# Substitutions at the interface between a nanobody and a flavin reductase family protein

The target was a flavin reductase family protein from Aquibium, possibly a single domain of it: MDPTRFRQAMRLHAAGVCIVASGSGEERHGMTVSSVTSVSAEPPLVLVCLNRNASCHDPITAAPAFSVNILAAHQTEVAMAFAGATGLSGPRKFEIGRWTQTSAPVLDTALQTLLCEPAGRHDAGTHTILIGRVVEALGSGGDGALVNFDGAMREVAASTRRAA

The starting binder was a 124-residue nanobody (VHH): DVQLVESGGGLVQPGGSLRLSCAYSGSVDSIFAMDWYRQAPGKERELVAGIIKNDGSKADSTNYADSVKGRFTISRDSAKNTVYLQMNSLKPEDTAVYYCNAVSLDGLDVPLYWGQGTQVTVSS

Folding the sequences together gives this model.
């Protein structure tokens, strides 16, 4: 199948926008993804697909911990920064948004941050499937979600009922 | 893939105006956002203005660096596949190479593309 036609099809798969981050201080790394999937409840596992050509691929896949920051509808600016759009690189990307250091950087005001320990990886073509065991979930929710759909970041409104 | 070509730079006196163009081609429907950056000699590249594609029911969202608010305007002409930067009331401090970039959404990745840059010189 032609890769261009494959990408065209995948743009119609609506997916939440997330930032995966690892490290501390001047060794912080992070990248915007829309490839996060829940894998298991017992044990609690997620996966993310990381492009092997991304500069953050090696440090994130090698780190002893990483975070998955699920973005709120209003967080397009930080999503763009971690996609590389601001011209900032390396740890300077973390000047955009507010970040609290734990075992991995945590984005303040994300809908949720999942703190993960590596639980396996599998190289698959252009990407690495990185599996994480979720050790903690942080965040208050309350805003809508930021969604990658059909060539745009879309805002999905918050429910009128509060998330627990 | 997306290709970007800037044009419209040049030499202008302080107080003058220029309009920069960024023509884009290729997978244009995947473009989520386009920005103008500038880099003065010996300085880091900085964001000047950005435009984010909203869905068809809303106008595009724009943002500006504080140093250019009220003087520069970013706009998009979808029929011409072009983003513009109208620069008014130019100052010597605006002298830089100006770069266009584009953020695309392609399902798994959020790739970034850059243009080659165009020189703007504001000198008396």

The site on the target included a helical stretch bearing Arg7, Met10 and Arg11, and a helix and loop running from Thr76 through Met80 to Gly87. Strands and loops contributed Thr32 to Ser35, Cys49, Asn51, His127 and the segment from Asn148 to Glu155. All structures and binding effects described here were predicted computationally, not measured at the bench. Residues are numbered sequentially along each chain, without an antibody numbering scheme.

## CDR1 and CDR3 at the target's helices

The first variant, binder Pro111 to Tyr in CDR3, was a poorer predicted binder than the starting design, which remained the incumbent. Neither sequence could be placed reliably on the target, so no contacts were available to explain the difference.

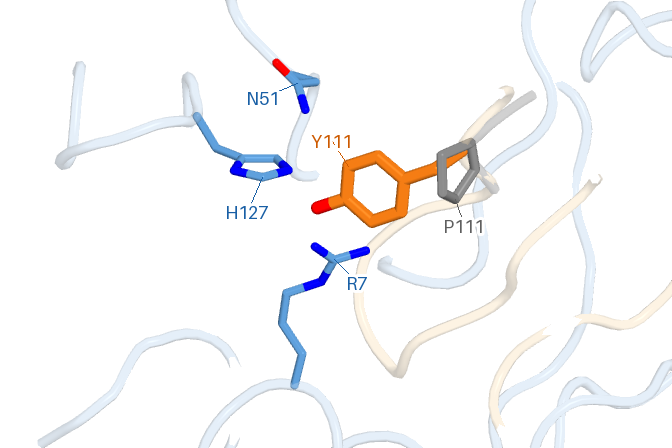
Binder Pro111 to Tyr, with the old side chain in gray, the new one in orange, and target Arg7, Asn51 and His127 in blue. In every panel, a dashed line is a polar contact in that particular model; only those that persist from model to model count as bonds in the text.

Combining Phe32 to Asn in CDR1 with Val103 to Ile and Pro111 to Tyr in CDR3 was predicted to be highly advantageous, and this variant became the incumbent. The nanobody now adopted a defined pose. Its Asn32 lay against target Met80 and hydrogen-bonded to the backbone of Gly151, Ile103 rested on target Met80 and Ala85, and Tyr111 leaned on target Arg7. The larger aliphatic side chain at 103 plausibly suited that nonpolar patch. Since Tyr111 alone had not helped, at least one of the other substitutions was needed, but their contributions were not separated.

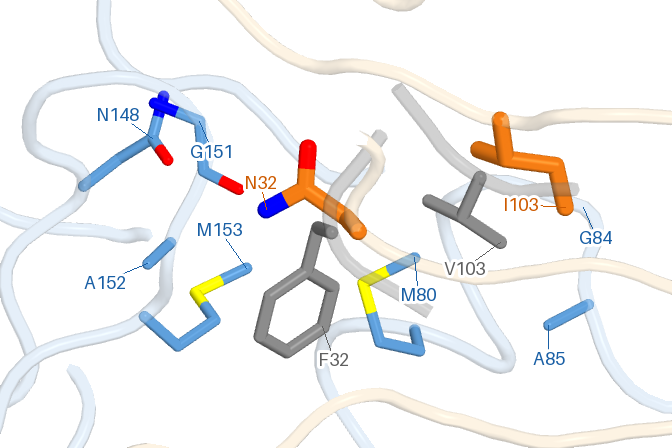
Binder Phe32 to Asn and Val103 to Ile, with target Met80, Ala85 and Gly151.

Ser27 to Asn with Val28 to Gln, both in CDR1, was predicted to be tolerated, without a gain that would displace the incumbent. A backbone-mediated hydrogen bond from position 27 to target Gln8 faded to a glancing contact, and position 28 lost its slight contact with target Gln8 and Arg11. This edge of the loop appeared to contribute little.

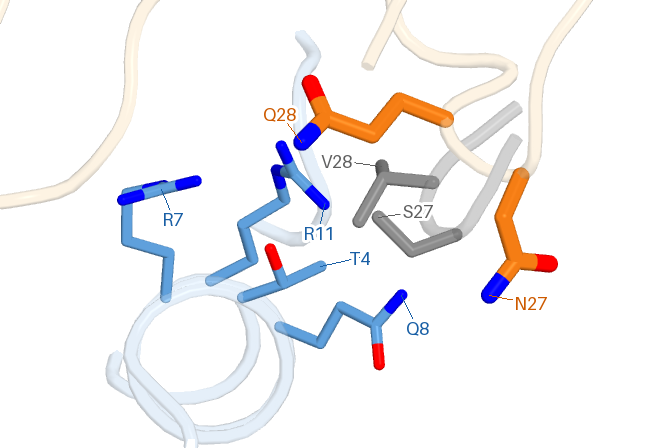
Binder Ser27 to Asn and Val28 to Gln, with target Thr4, Arg7, Gln8 and Arg11.

## Polar contacts around the site

Ser27 to Gly, Asp109 to Thr and Tyr111 to Phe were together predicted to be severely damaging. In the incumbent, these positions had engaged target Gln8, the Asn51 and His127 pair, and Arg7, respectively, with Asp109 hydrogen-bonding to both of its partners. The variant had no dependable pose. Loss of the carboxylate was one possible cause, although added flexibility from glycine or the missing tyrosine hydroxyl could also have mattered.

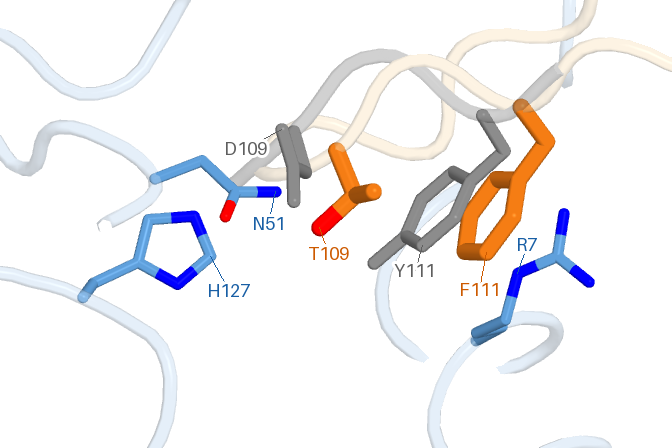
Binder Asp109 to Thr and Tyr111 to Phe, with target Arg7, Asn51 and His127.

Ser30 to Asp in CDR1, paired with Asp109 to Ser, gave a poorer predicted binder. Binder Ser30 had touched target Gly151 and bonded to the backbone of Asp150, whereas Asp30 formed a salt bridge with target Arg11. Binder Asn32 also lost its bond to target Gly151. Ser109 kept both hydrogen bonds, so the cost may have come from drawing CDR1 away from the Gly151 loop or from removing the charge at 109.

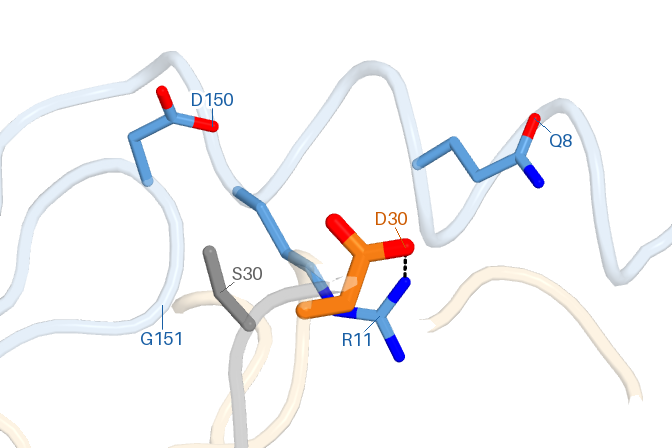
Binder Ser30 to Asp, with target Gln8, Arg11, Asp150 and Gly151.

Ile31 to Lys, Asp106 to Ser and Asp109 to Asn were expected to hurt greatly as a set. Binder Ile31 had only grazed target Gly151, and Asp106 had sat loosely by target Arg7 and Arg11, while Asp109 held its two hydrogen bonds. The variant could not be positioned with confidence. Removing two negative charges and adding a positive one may have been a poor match for a site bearing several arginines.

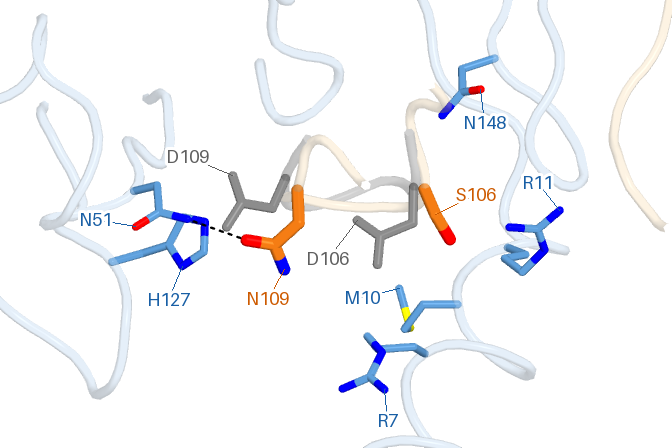
Binder Asp106 to Ser and Asp109 to Asn, with target Arg7, Arg11, Asn51 and His127.

The variant carrying Ala33 to Asp and Asp35 to Glu in CDR1, with Gly107 to Asp in CDR3, was a poorer predicted binder. All three original residues had made only light contacts. The nanobody now sat in a different pose, with Asp33 against target Ala152, Glu35 brushing target Met80, and Asp107 meeting target Met10 and Ser34. Extra negative charge was apparently no general remedy, perhaps because Ala33 had faced the target's nonpolar Met80 and Ala85.

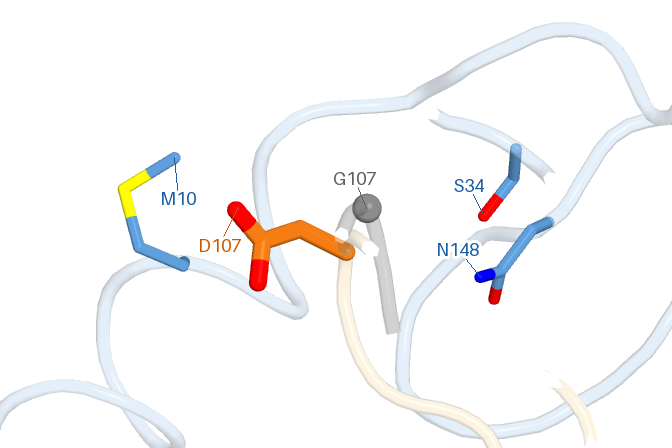
Binder Gly107 to Asp, with target Met10, Ser34 and Asn148.

Leu108 to Ala, Asp109 to Ser and Tyr113 to Lys, all in CDR3, were jointly predicted to be damaging. Ala108 fitted more closely against target Cys49 and His127 than leucine had. However, Ser109 bonded only to target His127, and Lys113 gave up the tyrosine's faint contact with target Arg7. The closer fit at 108 seemed insufficient to offset the other changes.

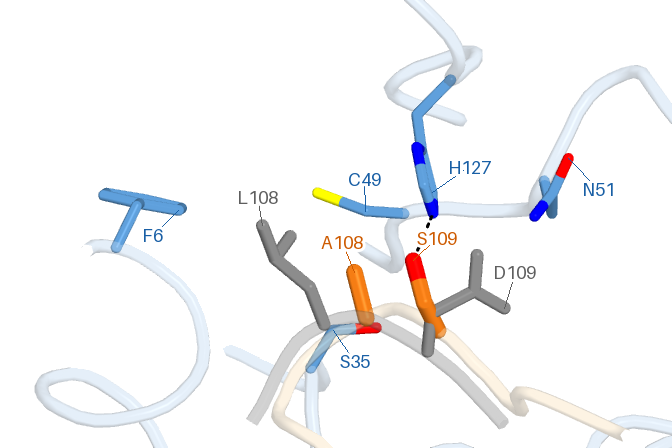
Binder Leu108 to Ala and Asp109 to Ser, with target Cys49, Asn51 and His127.

Asp55 to Glu in CDR2, together with Asp109 to Thr, was expected to hurt. Binder Asp55 had been near the like-charged target Glu155, and the longer Glu55 lay against target Arg154, a seemingly favorable exchange. Yet Thr109 kept only the bond to target His127, and binder Asn32 lost its bond to target Gly151. The weakened contact at 109 was a plausible, though unisolated, cause.

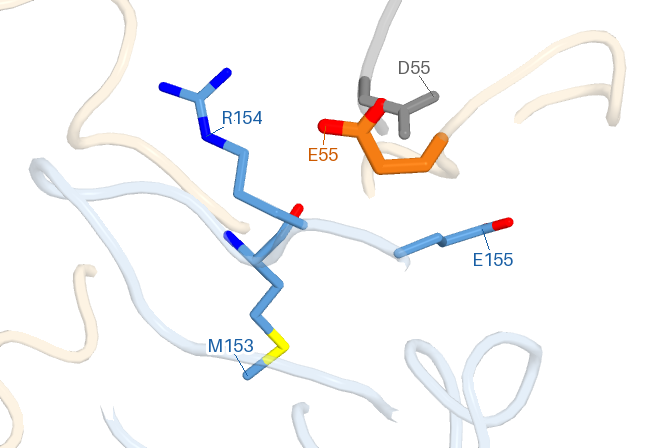
Binder Asp55 to Glu, with target Met153, Arg154 and Glu155.

## The middle of CDR3

Gly107 to Pro alone gave a better predicted binder and was carried forward. Glycine had merely skimmed target Met10, Ser34 and Ser35, whereas the Pro107 backbone hydrogen-bonded to that of target Ser34. Neighboring binder Asp106 gained salt bridges to target Arg7 and Arg11, and binder Asp55 came against target Arg154, although the Asn32 bond to target Gly151 was lost. Proline restricts backbone motion and may have held the loop in a shape that presented Asp106 to the arginines.

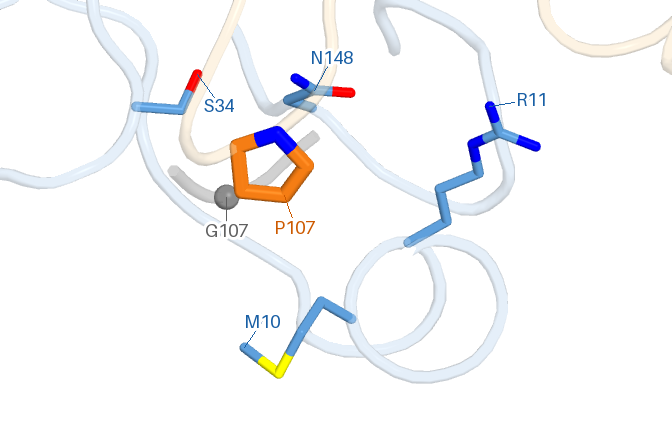
Binder Gly107 to Pro, with target Met10, Arg11, Ser34 and Asn148.

Leu105 to His was predicted to be strongly damaging. The leucine had nestled against target Thr32 and Met153, with a backbone-mediated hydrogen bond to Asn148, and with histidine no reliable pose emerged. This single substitution suggested that the spot favored an aliphatic side chain over a flat, polar ring.

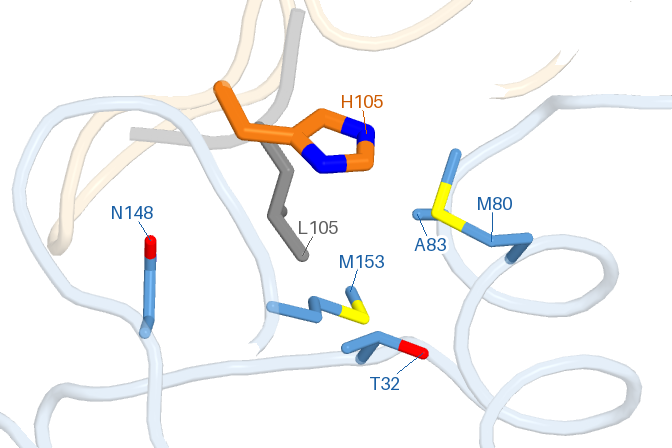
Binder Leu105 to His, with target Thr32, Met80, Asn148 and Met153.

Ser104 to Lys with Tyr111 to Lys produced a poorer predicted binder. Tyr111 had both rested on and hydrogen-bonded to target Arg7, whereas Lys111 put a positive charge beside it. Lys104 made no lasting contact where serine had grazed the same arginine, and binder Leu105 lost its contacts with target Thr32 and Asn148. Charge repulsion probably helped to unsettle the loop.

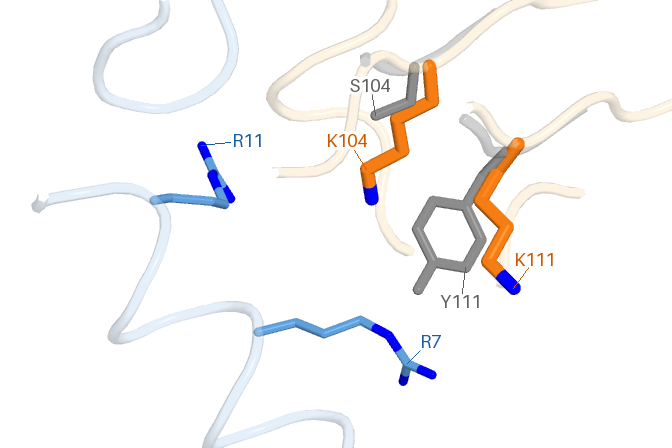
Binder Ser104 to Lys and Tyr111 to Lys, with target Arg7 and Arg11.

## CDR1 and CDR2 near target Gly151, Thr76 and Glu155

Asp29 to Gly in CDR1 with Asn54 to His in CDR2 was predicted to be advantageous, and both entered the incumbent. His54 settled against target Thr76, which asparagine had scarcely reached. Asp29 had lain at the edge of target Asp150, Gly151 and Ala152, while Gly29 lightly touched target Arg11. Binder Leu108 lost a hydrogen bond to target His127. Better packing at 54, removal of an acid near target Asp150, or both could explain the gain.

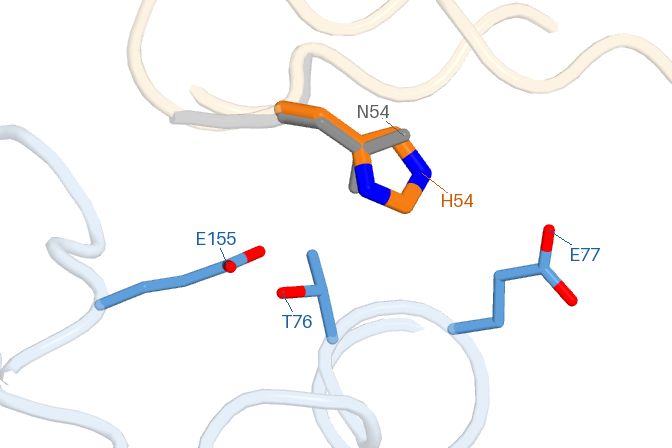
Binder Asn54 to His, with target Thr76, Glu77 and Glu155.

Ser27 to Ile, Ser30 to Leu and His54 to Tyr made a much poorer predicted binder. Position 27 stayed peripheral, and Leu30 lacked the serine's hydrogen bond to the target Gly151 backbone. Tyr54 still met target Thr76, but binder Asp55 and Lys58 lost contacts with target Glu155, so both loops had given up interactions.

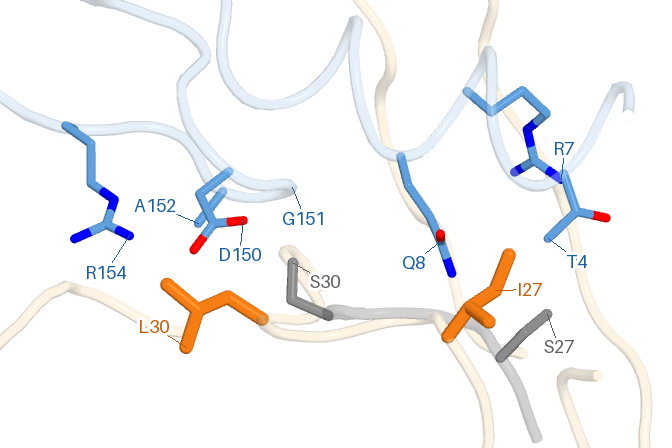
Binder Ser27 to Ile and Ser30 to Leu, with target Thr4, Gln8, Asp150 and Gly151.

His54 to Tyr by itself was also expected to hurt greatly, so the CDR1 substitutions were not required for a large loss. Contact with target Thr76 persisted, but binder Asp55 again lost its packing and hydrogen bond with target Glu155. New contacts from binder Tyr37, Leu108 and Asp109 did not compensate. The bulkier ring may have pushed the adjacent part of CDR2 out of position.

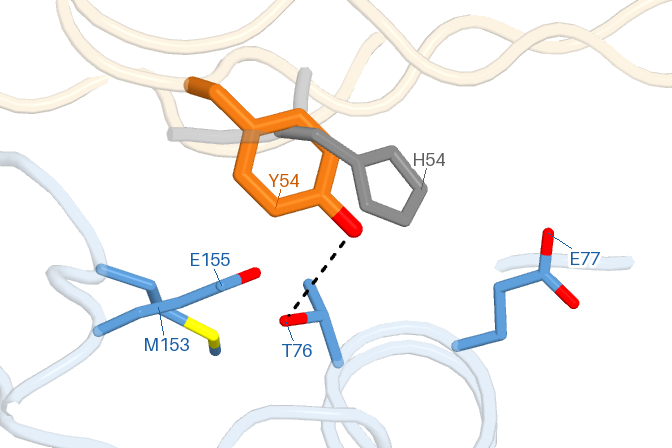
Binder His54 to Tyr, with target Thr76, Glu77, Met153 and Glu155.

## The surface around target Ala83 and Ala85

Asp35 to Leu, Asp109 to Gln and Tyr113 to Asp were predicted to be very damaging in combination. Leu35 sat more firmly on target Ala85 than aspartate had, but Gln109 lost the hydrogen bonds to target Asn51 and His127, and Asp113 lost the tyrosine's bond to target Arg7. The pose shifted, and binder Asp55 lost its hold on target Glu155. The added nonpolar contact apparently could not repay these losses.

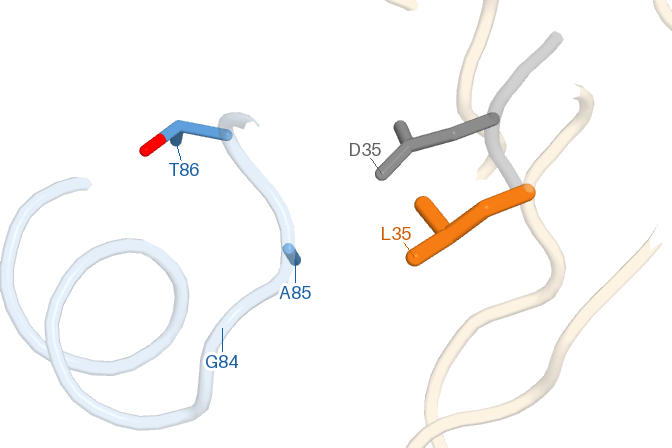
Binder Asp35 to Leu, with target Gly84, Ala85 and Thr86.

Val110 to Ser in CDR3 was predicted to be tolerated, and the incumbent was retained. Serine preserved the valine's contact with target Ala83 and added a hydrogen bond to its backbone. The bond may only have balanced the cost of taking a hydroxyl out of water.

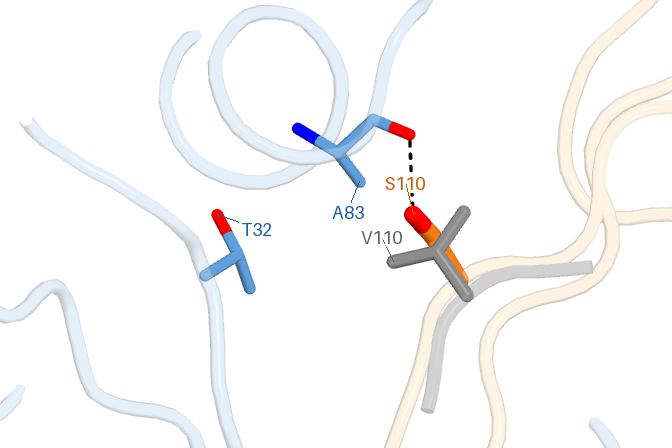
Binder Val110 to Ser, with target Thr32 and Ala83.

Val110 to Thr was expected neither to help nor to hurt, and was not adopted. Threonine, close to valine in shape, likewise rested on target Ala83, suggesting that this position accepted small side chains of either polarity.

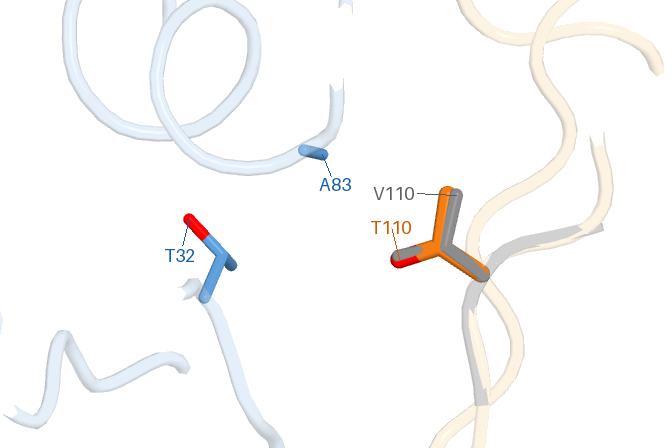
Binder Val110 to Thr, with target Thr32 and Ala83.

## The interface as a whole

The best design, a far better predicted binder than the start, carried Asp29 to Gly, Phe32 to Asn, Asn54 to His, Val103 to Ile, Gly107 to Pro and Pro111 to Tyr: DVQLVESGGGLVQPGGSLRLSCAYSGSVGSINAMDWYRQAPGKERELVAGIIKHDGSKADSTNYADSVKGRFTISRDSAKNTVYLQMNSLKPEDTAVYYCNAISLDPLDVYLYWGQGTQVTVSS

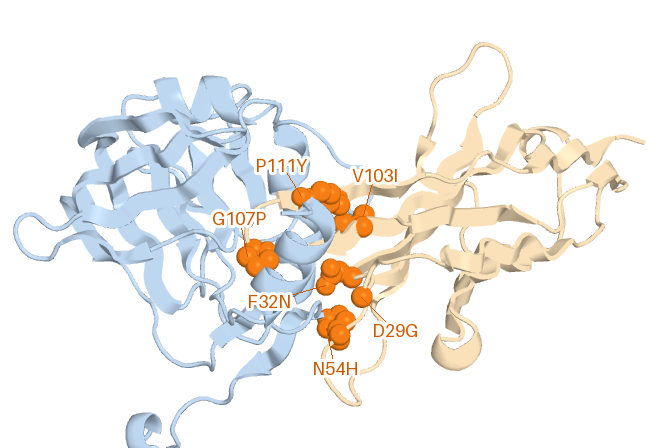
The final complex, with the target in pale blue, the binder in pale orange, and side chains that differ from the start as orange spheres.

The predictions favored a confidently modelled interface carried mainly by CDR3. Aliphatic Ile103 and Leu105 covered target Met80 and Met153, respectively, while Pro107 paired its backbone with target Ser34 and Ser35. Acidic Asp106 faced target Arg7 and Arg11, and Tyr111 and Tyr113 also engaged Arg7. Asp109 bonded to target Asn51 and His127; every variant replacing it fared worse, although it was never changed alone.

Outside CDR3, the favored design placed small polar Ser30 and Asn32 at target Gly151 and Met80, His54 at target Thr76, and Asp55 and Lys58 at target Glu155. Framework Leu47 and Ser61 added contacts with the target's Thr86 loop and Glu77.

Binder positions 27, 28 and 110 accepted modest polar substitutions. The predictions argued most directly against histidine at 105 and tyrosine at 54. Less certainly, since those variants carried several substitutions, they disfavored lysine near target Arg7, extra acid facing the target's Met80 patch, and removal of the CDR3 aspartates.